An exposed β-strand edge poses a twofold chemical problem: its backbone amides and carbonyls need hydrogen-bond partners in the proper register, while the nonpolar surface beside it needs side chains of matching shape. The target here, a bacterial MaoC-like domain-containing protein, presents such an edge next to a largely hydrophobic helical surface. All structures and outcomes below reflect how a computational model sees the interface, and none comes from an experiment.

Target sequence: MPSTTYSVGEVFTKTFEFNAQNVKQFAALAGDYSPLHHDEEFARNSRFGGLIVSGTHYSALMMGMVGSYLTERGTGLGLEFNFQFRRAVLANDQVTADWVIKKIEPASKLGGDLISLHGELRNSTGELCVMAESKSLVMPSERI

Starting minibinder, 81 residues: DWITVRLRFEYPDDDTLTATARFYDSDGREFGRARAPAPLRDADGNPTRSLLRLTYDSPAGRLTAVMPVNAFSYDGYRALR

Folding the sequences together gives this model.
């Protein structure tokens, strides 16, 4: 029987690499045809100087991180995510996303714990691109 | 000058996720909203591997939020492995 033991201050981290091909593919999958994600000449002449990654692209990656982490020790249900997009990410760049557990609240009526996390995504030069918050319910795995 | 996206997930039953996206400008004013259900299982009853797209059309353009449908359920996470 797994325990849903988490601690405030736990951190998990992942690095993601982008290129023009995977950026265009994700944007198309998302139905986002902005030339900033698809047209290299257009993007080169923009204030960004090159193709940029869709905000929805790396925010989806950040959500996947939480889902993967919280389901290792129990059943996780995502409840809320807040993403503040502060800086564009160039399509030829690499980002590092960190999540830290900030709060754990018993939710006895729901059969588990509410886990609040703070997330940050930074580019290869360490600049903050995304600030995020999330809340999830984690229950014992036996609830399958 | 940033944009904030708030995503809220509801589980009306064991097989359905309902997602709401709300879009805010840097002054905290909501300027867009989209909501859609998604099945957590495919037609064969297996956890779905789909992405959900929430789209809001505004005078300034189309805003889209994309999320993995089953990344947060035990069954869905297992299926993605």
């Amino acid at each position: 029987m797994p325990s849903t033991t988490y601690s405030v201050g736990e951190v998990f981290t992942k690095t993601f690499e982008f290129n023009a091909q995977n950026v265009k593919q994700f944007a198309a999958l998302a139905g986002d045809y902005s030339p900033l994600h698809h047209d290299e000449e257009f993007a080169r002449n923009s204030r960004f100087g090159g193709l940029i990654v869709s905000g929805t692209h790396y925010s989806a990656l950040m959500m996947g991180m939480v889902g993967s982490y919280l389901t290792e020790r129990g059943t996780g249900l995502g409840l809320e995510f807040n993403f503040q997009f502060r800086r564009a990410v160039l399509a030829n760049d690499q980002v590092t996303a960190d999540w830290v557990i900030k709060k754990i609240e018993p939710a006895s009526k729901l059969g588990g714990d509410l886990i609040s996390l703070h997330g940050e995504l930074r580019n290869s030069t360490g600049e903050l691109c995304v600030m995020a918050e999330s809340k999830s319910l984690v229950m014992p795995s036996e609830r399958i | 000058d940033w944009i904030t996206v708030r995503l809220r997930f509801e589980y009306p039953d064991d097989d359905t996720l309902t997602a709401t996206a709300r879009f805010y400008d840097s002054d905290g004013r909501e300027f867009g909203r989209a909501r859609a259900p998604a099945p957590l299982r495919d037609a064969d009853g297996n956890p779905t591997r789909s992405l959900l797209r929430l789209t809001y059309d505004s005078p300034a353009g189309r805003l889209t939020a994309v999320m993995p449908v089953n990344a947060f359920s035990y069954d869905g996470y297992r299926a993605l492995r």

In the starting model, binder Ile3, Val5, Leu7 and Phe9, on the first strand, pair through their backbones with target Phe85, Phe83, Phe81 and Leu79. The binder's fourth and fifth strands lie against the target helices, and its Phe72 reaches from a loop to both helix and strand. Each trial is compared with the parent, meaning the best design so far.

Trial 1 swaps binder Leu7 to His, and predicted binding is essentially unchanged. Like leucine, the imidazole rests against target Met63, Phe81 and Phe83, and the backbone still pairs with Phe81. In this background a more polar side chain seems tolerated among nonpolar neighbours, but it offers no advantage, so Leu7 stays.

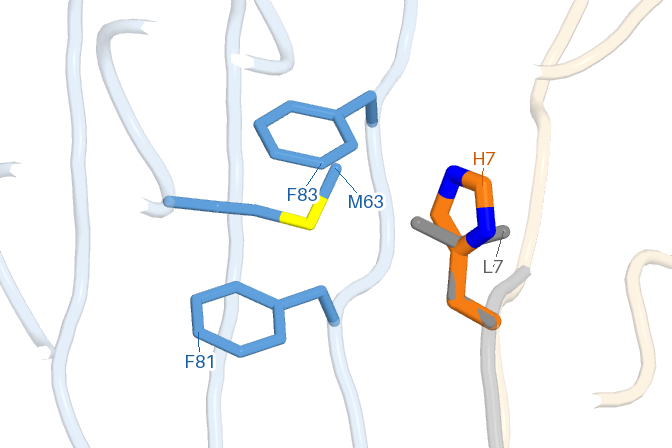
Binder Leu7 to His, with the old side chain gray, the new one orange, and target Met63, Phe81 and Phe83 blue. These views use one predicted model apiece and draw its polar contacts as dashes; the text goes by what most predictions agree on, which may be fewer bonds.

In trial 2, binder Val66 to Trp is predicted to impair binding. This fifth-strand valine touches target Phe26, Ala30 and Thr56, and its backbone hydrogen-bonds to Thr56. Tryptophan keeps only Ala30, adding a hydrogen bond to that residue's backbone. The pose shifts and binder Arg53 loses target Ala30, suggesting that the indole is too large for the space. The swap is dropped.

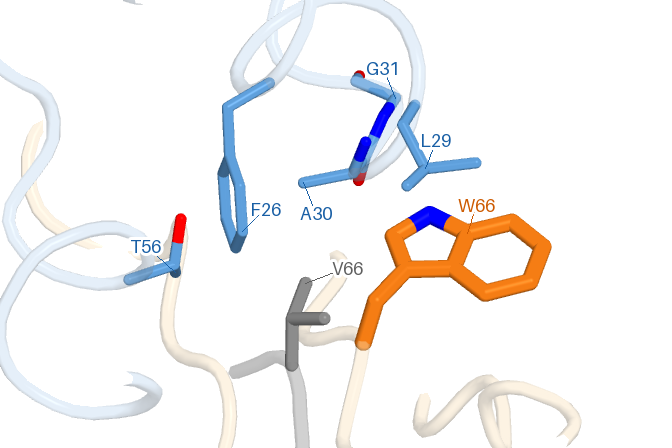
Binder Val66 to Trp beside target Phe26, Leu29, Ala30 and Thr56.

Trial 3, binder Val5 to Ile, leaves predicted binding about level. Both residues pair with the backbone of target Phe83 and lean on Phe85. Isoleucine preserves the β-branching that suits a strand, but its extra carbon finds no new partner. The parent keeps valine.

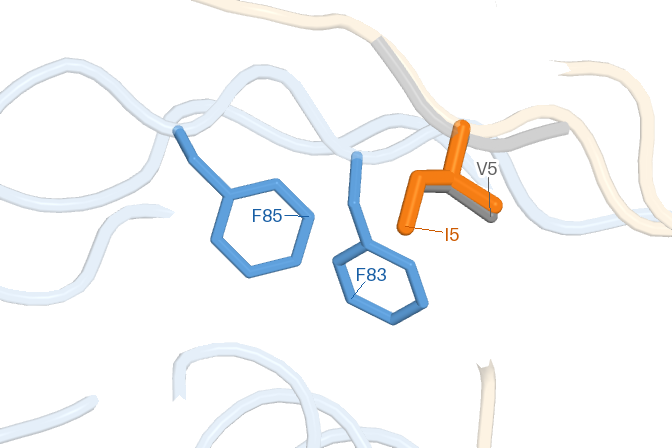
Binder Val5 to Ile with target Phe83 and Phe85.

Swapping binder Arg6 to Asn in trial 4 is predicted to improve binding. On the first strand, arginine forms a salt bridge with target Glu80 and touches Asn82; asparagine simply hydrogen-bonds to Glu80. Elsewhere, binder Arg8 and Ala79 gain contact with target Glu80 and Met139, respectively, while binder Leu7 and Val66 lose their packing against target Phe81 and Phe26. A short amide may cost less to hold in place than a flexible arginine, though these mixed changes leave the cause uncertain. Asn6 is carried forward.

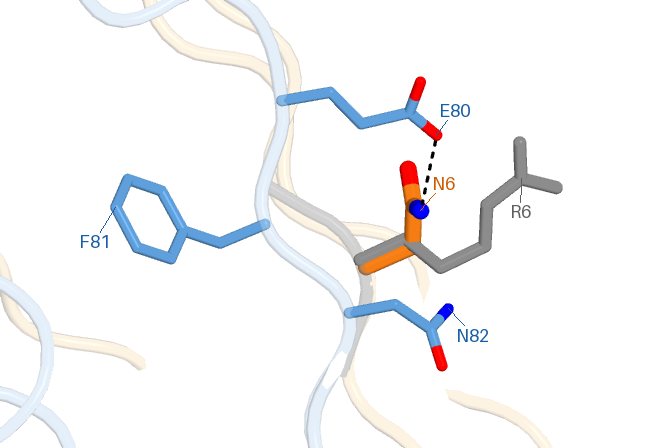
Binder Arg6 to Asn across from target Glu80, Phe81 and Asn82.

Trial 5 takes binder Tyr11 to Phe, which is predicted to impair binding. Either ring, in the loop after the first strand, lies against target Leu77, but only tyrosine hydrogen-bonds to the backbone of target Gly78. Since the swap removes just the hydroxyl, that bond is the likely difference. Tyr11 is retained.

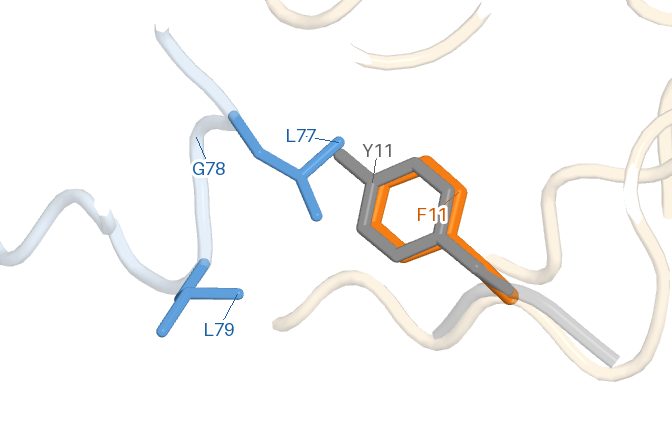
Binder Tyr11 to Phe near target Leu77, Gly78 and Leu79.

Binder Val66 to Tyr, in trial 6, is predicted to impair binding. Tyrosine still meets target Ala30 and Thr56, but its binder neighbours lose their hold: Arg53 on target Ala30, Thr64 on target Thr56, and Pro68 on target Met63. As with tryptophan, a bulky ring probably props the sheet away from the helices. Valine stays.

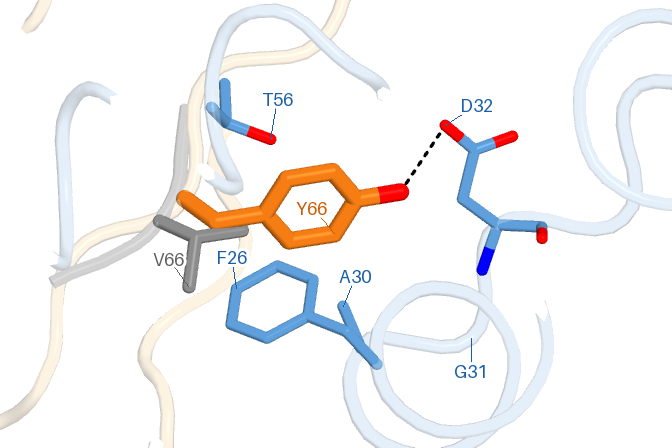
Binder Val66 to Tyr among target Phe26, Ala30, Gly31, Asp32 and Thr56.

For trial 7, binder Phe72 to Tyr makes little difference to predicted binding. The loop ring keeps target Gly67, Gly78 and Phe81, adds target Val66, and hydrogen-bonds to the backbone of target Met63 and Gly67. Binder Thr64 meanwhile loses target Thr56. The new bonds may only repay the cost of taking a hydroxyl out of water, and the parent is unchanged.

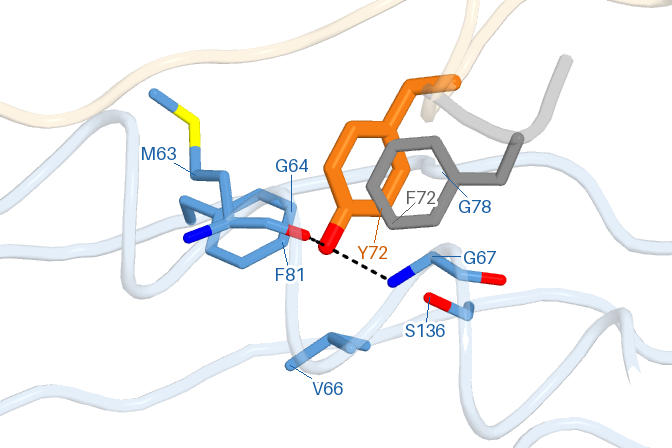
Binder Phe72 to Tyr with target Met63, Val66, Gly67, Gly78 and Phe81.

Trial 8 swaps binder Val5 to Met, with no clear change in predicted binding. Methionine preserves the strand pairing and the contact with target Phe85, and also lies against Phe83. Binder Val66 regains target Phe26, while binder Thr64 loses target Thr56. There appears to be room for a longer nonpolar chain but little reward for it, so the swap is set aside.

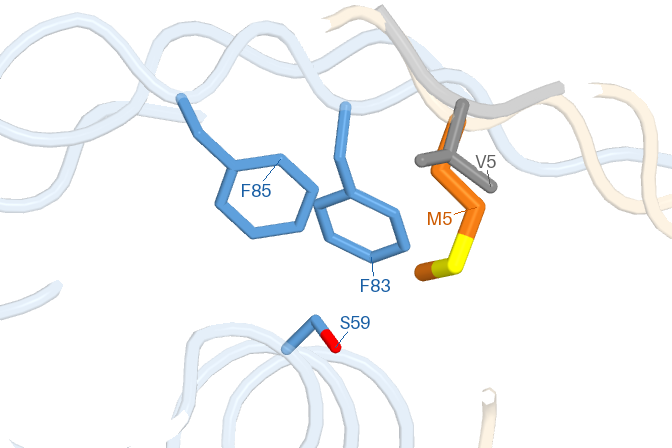
Binder Val5 to Met beside target Ser59, Phe83 and Phe85.

In trial 9, binder Val5 to Pro is predicted to impair binding severely. Valine pairs with target Phe83 and touches Phe85, whereas the proline variant cannot be placed reliably on the target. Proline lacks an amide hydrogen and restricts the backbone, so it plausibly breaks the pairing that valine, isoleucine and methionine all support. It is discarded.

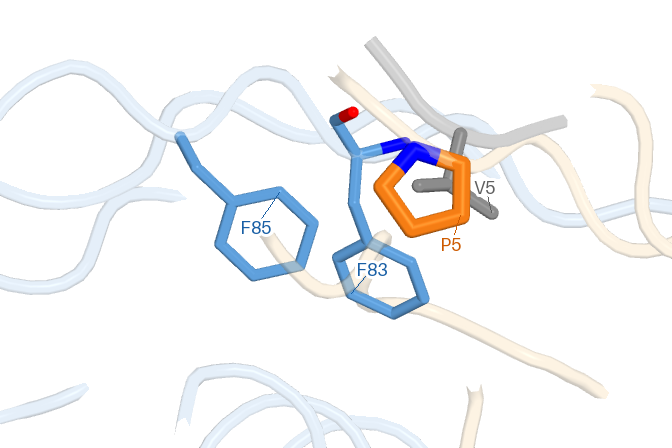
Binder Val5 to Pro, overlaid on the parent's pose, with target Phe83 and Phe85.

Trial 10, binder Pro68 to Leu, is predicted to be roughly neutral for binding. The fifth-strand proline sits against target Ala60 and Met63, while leucine finds no lasting partner. Binder Leu51, Thr64 and Met67 also lose target Phe26, Thr56 and Met63, respectively. The contacts do not explain why these losses cost so little. Pro68 remains.

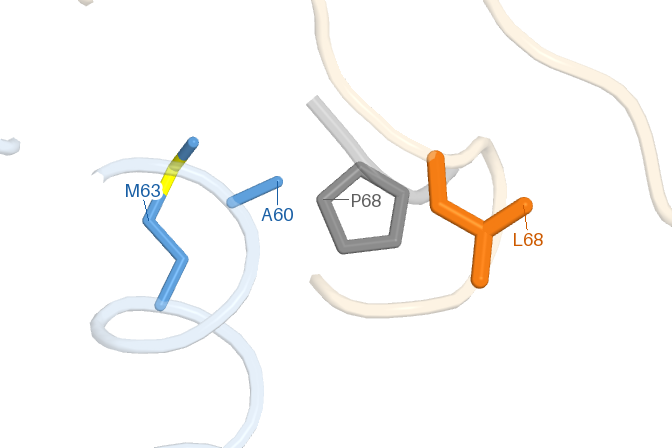
Binder Pro68 to Leu near target Ala60 and Met63.

With binder Arg53 to Phe, trial 11 is predicted to improve binding. From the fourth strand, arginine hydrogen-bonds to the backbone of target Leu29 and touches Ala30. Phenylalanine gives up that bond and covers target Phe26, Leu29 and Ala30, a nonpolar patch that probably suits a ring better than a charge. Binder Val66 gains target Ala60, although binder Met67, Ala79 and Leu80 lose target Met63, Met139 and Leu77. Phe53 joins Asn6 in the parent.

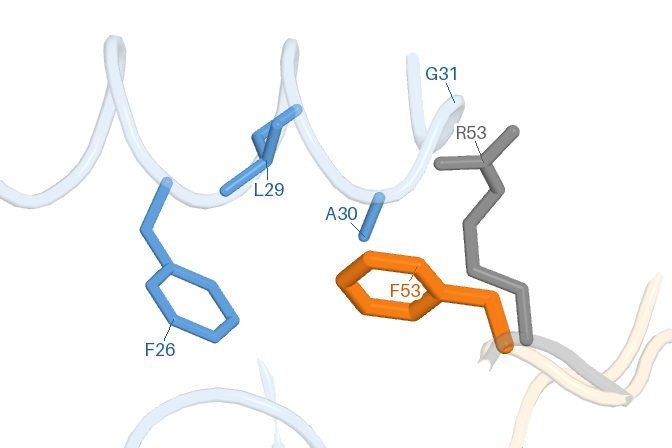
Binder Arg53 to Phe with target Phe26, Leu29, Ala30 and Gly31.

Trial 12 repeats binder Leu7 to His, and on this parent it is predicted to impair binding. Histidine keeps its pairing and packing with target Phe81 but trades Met63 for Phe83. Binder Met67 picks up target Met63, yet binder Arg8 loses a salt bridge to target Glu80, and binder Leu51 and Phe53 both leave target Phe26. The contrast with trial 1 suggests that the cost of histidine depends on the surrounding packing. Leucine is kept.

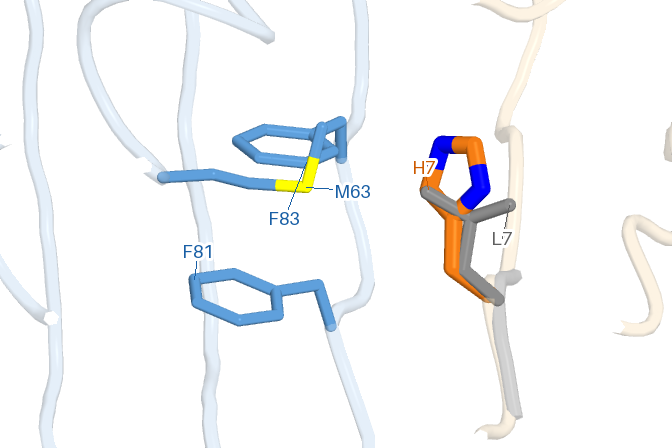
Binder Leu7 to His among target Met63, Phe81 and Phe83.

Changing binder Tyr11 to Thr in trial 13 is predicted to impair binding. Both the contact with target Leu77 and the hydrogen bond to Gly78 disappear. Threonine has a hydroxyl but is apparently too short to deliver it. Together with the phenylalanine result, this suggests that the position needs both reach and a polar tip, and tyrosine stays.

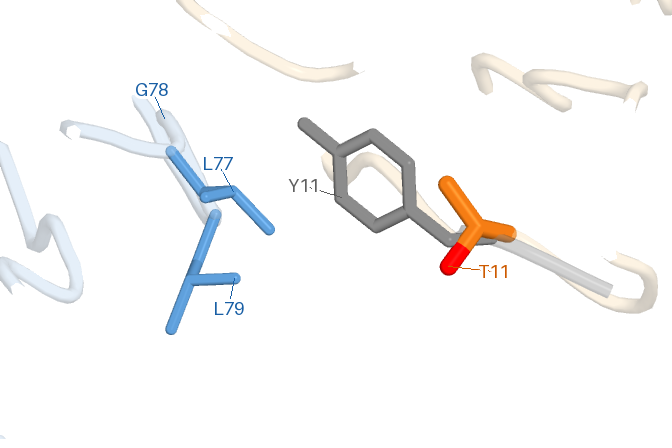
Binder Tyr11 to Thr beside target Leu77, Gly78 and Leu79.

Trial 14 swaps binder Phe9 to Leu and is predicted to improve binding. Both first-strand residues touch target Gly78, Leu79 and Phe81 and pair with the Leu79 backbone, so the contacts do not account for the gain. The smaller aliphatic side chain may simply settle more easily against the target strand. Leu9 enters the parent.

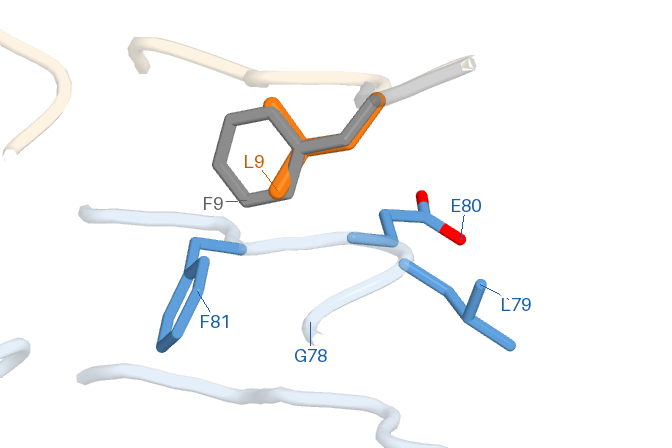
Binder Phe9 to Leu along target Gly78, Leu79, Glu80 and Phe81.

In trial 15, the swap of binder Val66 to Thr is predicted to impair binding. Threonine retains target Thr56 and Ala60, adds Phe26, and hydrogen-bonds to Thr56 through both backbone and side chain. Binder Leu7, however, stops packing against target Phe81. Because threonine is nearly the shape of valine, the cost of burying a hydroxyl may outweigh the added bonds. The swap is not kept.

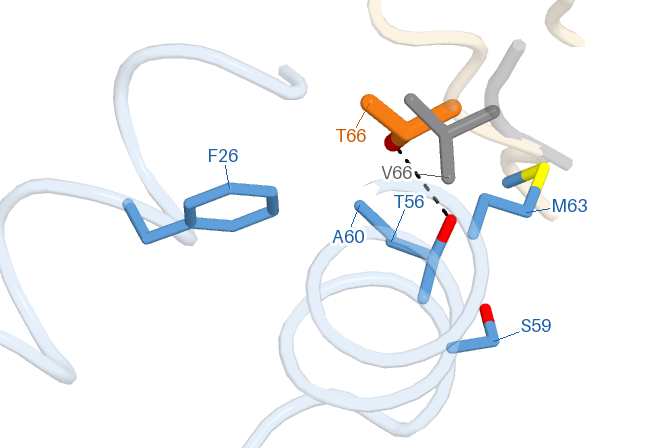
Binder Val66 to Thr with target Phe26, Thr56, Ser59, Ala60 and Met63.

Binder Gly76 to Leu, trial 16, leaves predicted binding much as it is. The loop glycine has no consistent target contact, whereas leucine reaches target Ala60. Binder Met67 and Tyr77 also gain target Met63 and Leu61. Loop strain might offset the extra packing, but the contacts alone give no answer. Glycine remains.

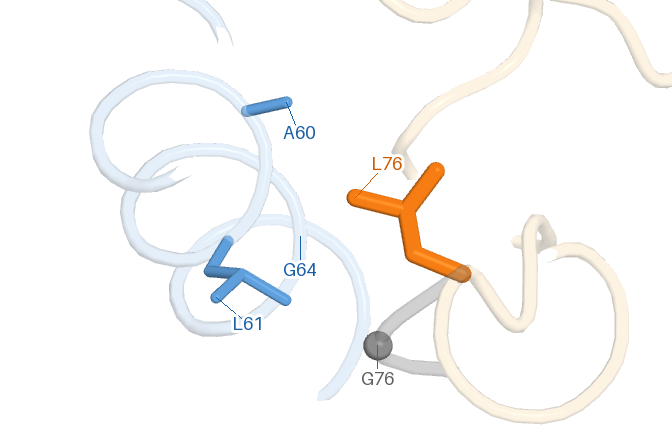
Binder Gly76 to Leu near target Ala60, Leu61 and Gly64.

Trial 17 takes binder Val66 to Asn, which is predicted to impair binding sharply. Asparagine touches target Thr56 and hydrogen-bonds to its backbone, but neither it nor binder Pro68 retains target Ala60. As with threonine, a new hydrogen bond seems poor compensation for putting a polar group in this snug, mostly nonpolar spot. The parent keeps valine.

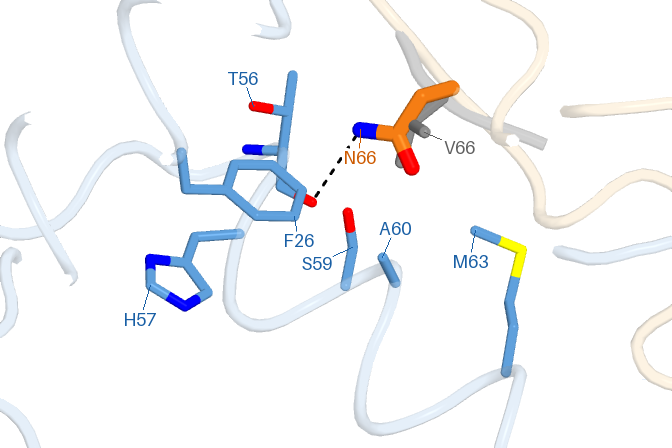
Binder Val66 to Asn among target Phe26, Thr56, His57, Ser59, Ala60 and Met63.

In trial 18, binder Arg8 to Lys has no appreciable effect on predicted binding. This first-strand arginine only grazes target Leu79, while lysine rests against target Glu80, and binder Leu80 gains target Leu79. Both side chains are long and positive, which may make them interchangeable here. Arg8 stays.

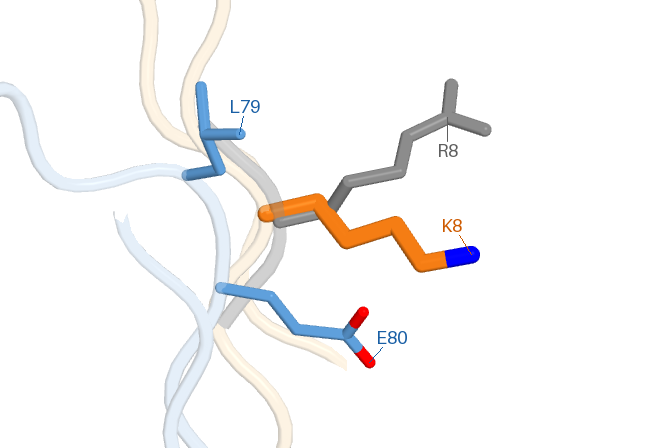
Binder Arg8 to Lys beside target Leu79 and Glu80.

The best design overall comes from trial 14 and combines Arg6 to Asn, Arg53 to Phe and Phe9 to Leu. Together these swaps are predicted to improve binding greatly over the start, and the interface is modelled with confidence.

Final sequence: DWITVNLRLEYPDDDTLTATARFYDSDGREFGRARAPAPLRDADGNPTRSLLFLTYDSPAGRLTAVMPVNAFSYDGYRALR

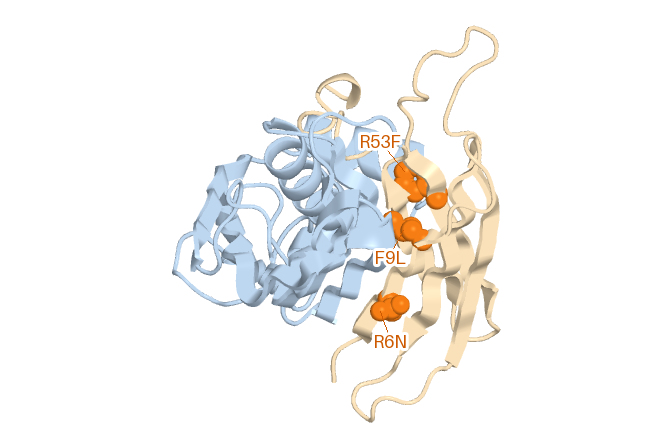
The final complex, with the target pale blue, the binder pale orange, and binder Asn6, Leu9 and Phe53 side chains as orange spheres.

For this target, the predictions favor an unbroken binder strand whose positions 3, 5, 7 and 9 pair with the target edge from Phe85 to Leu79. On the binder, position 5 accepts valine, isoleucine or methionine, positions 7 and 9 do well with leucine, and position 6 prefers asparagine to arginine opposite target Glu80. Just beyond the strand, tyrosine at 11 supplies a hydroxyl that reaches the backbone of target Gly78.

Against the helices, the predictions favor nonpolar side chains sized to their sites: phenylalanine at binder position 53, over target Phe26, Leu29 and Ala30, and compact valine at binder position 66, against target Thr56 and Ala60. Either phenylalanine or tyrosine serves at binder position 72. The binder changes they disfavor are proline at 5, histidine at 7 in the improved background, loss of the hydroxyl or its reach at 11, and large aromatic or polar residues at 66, even when those add hydrogen bonds.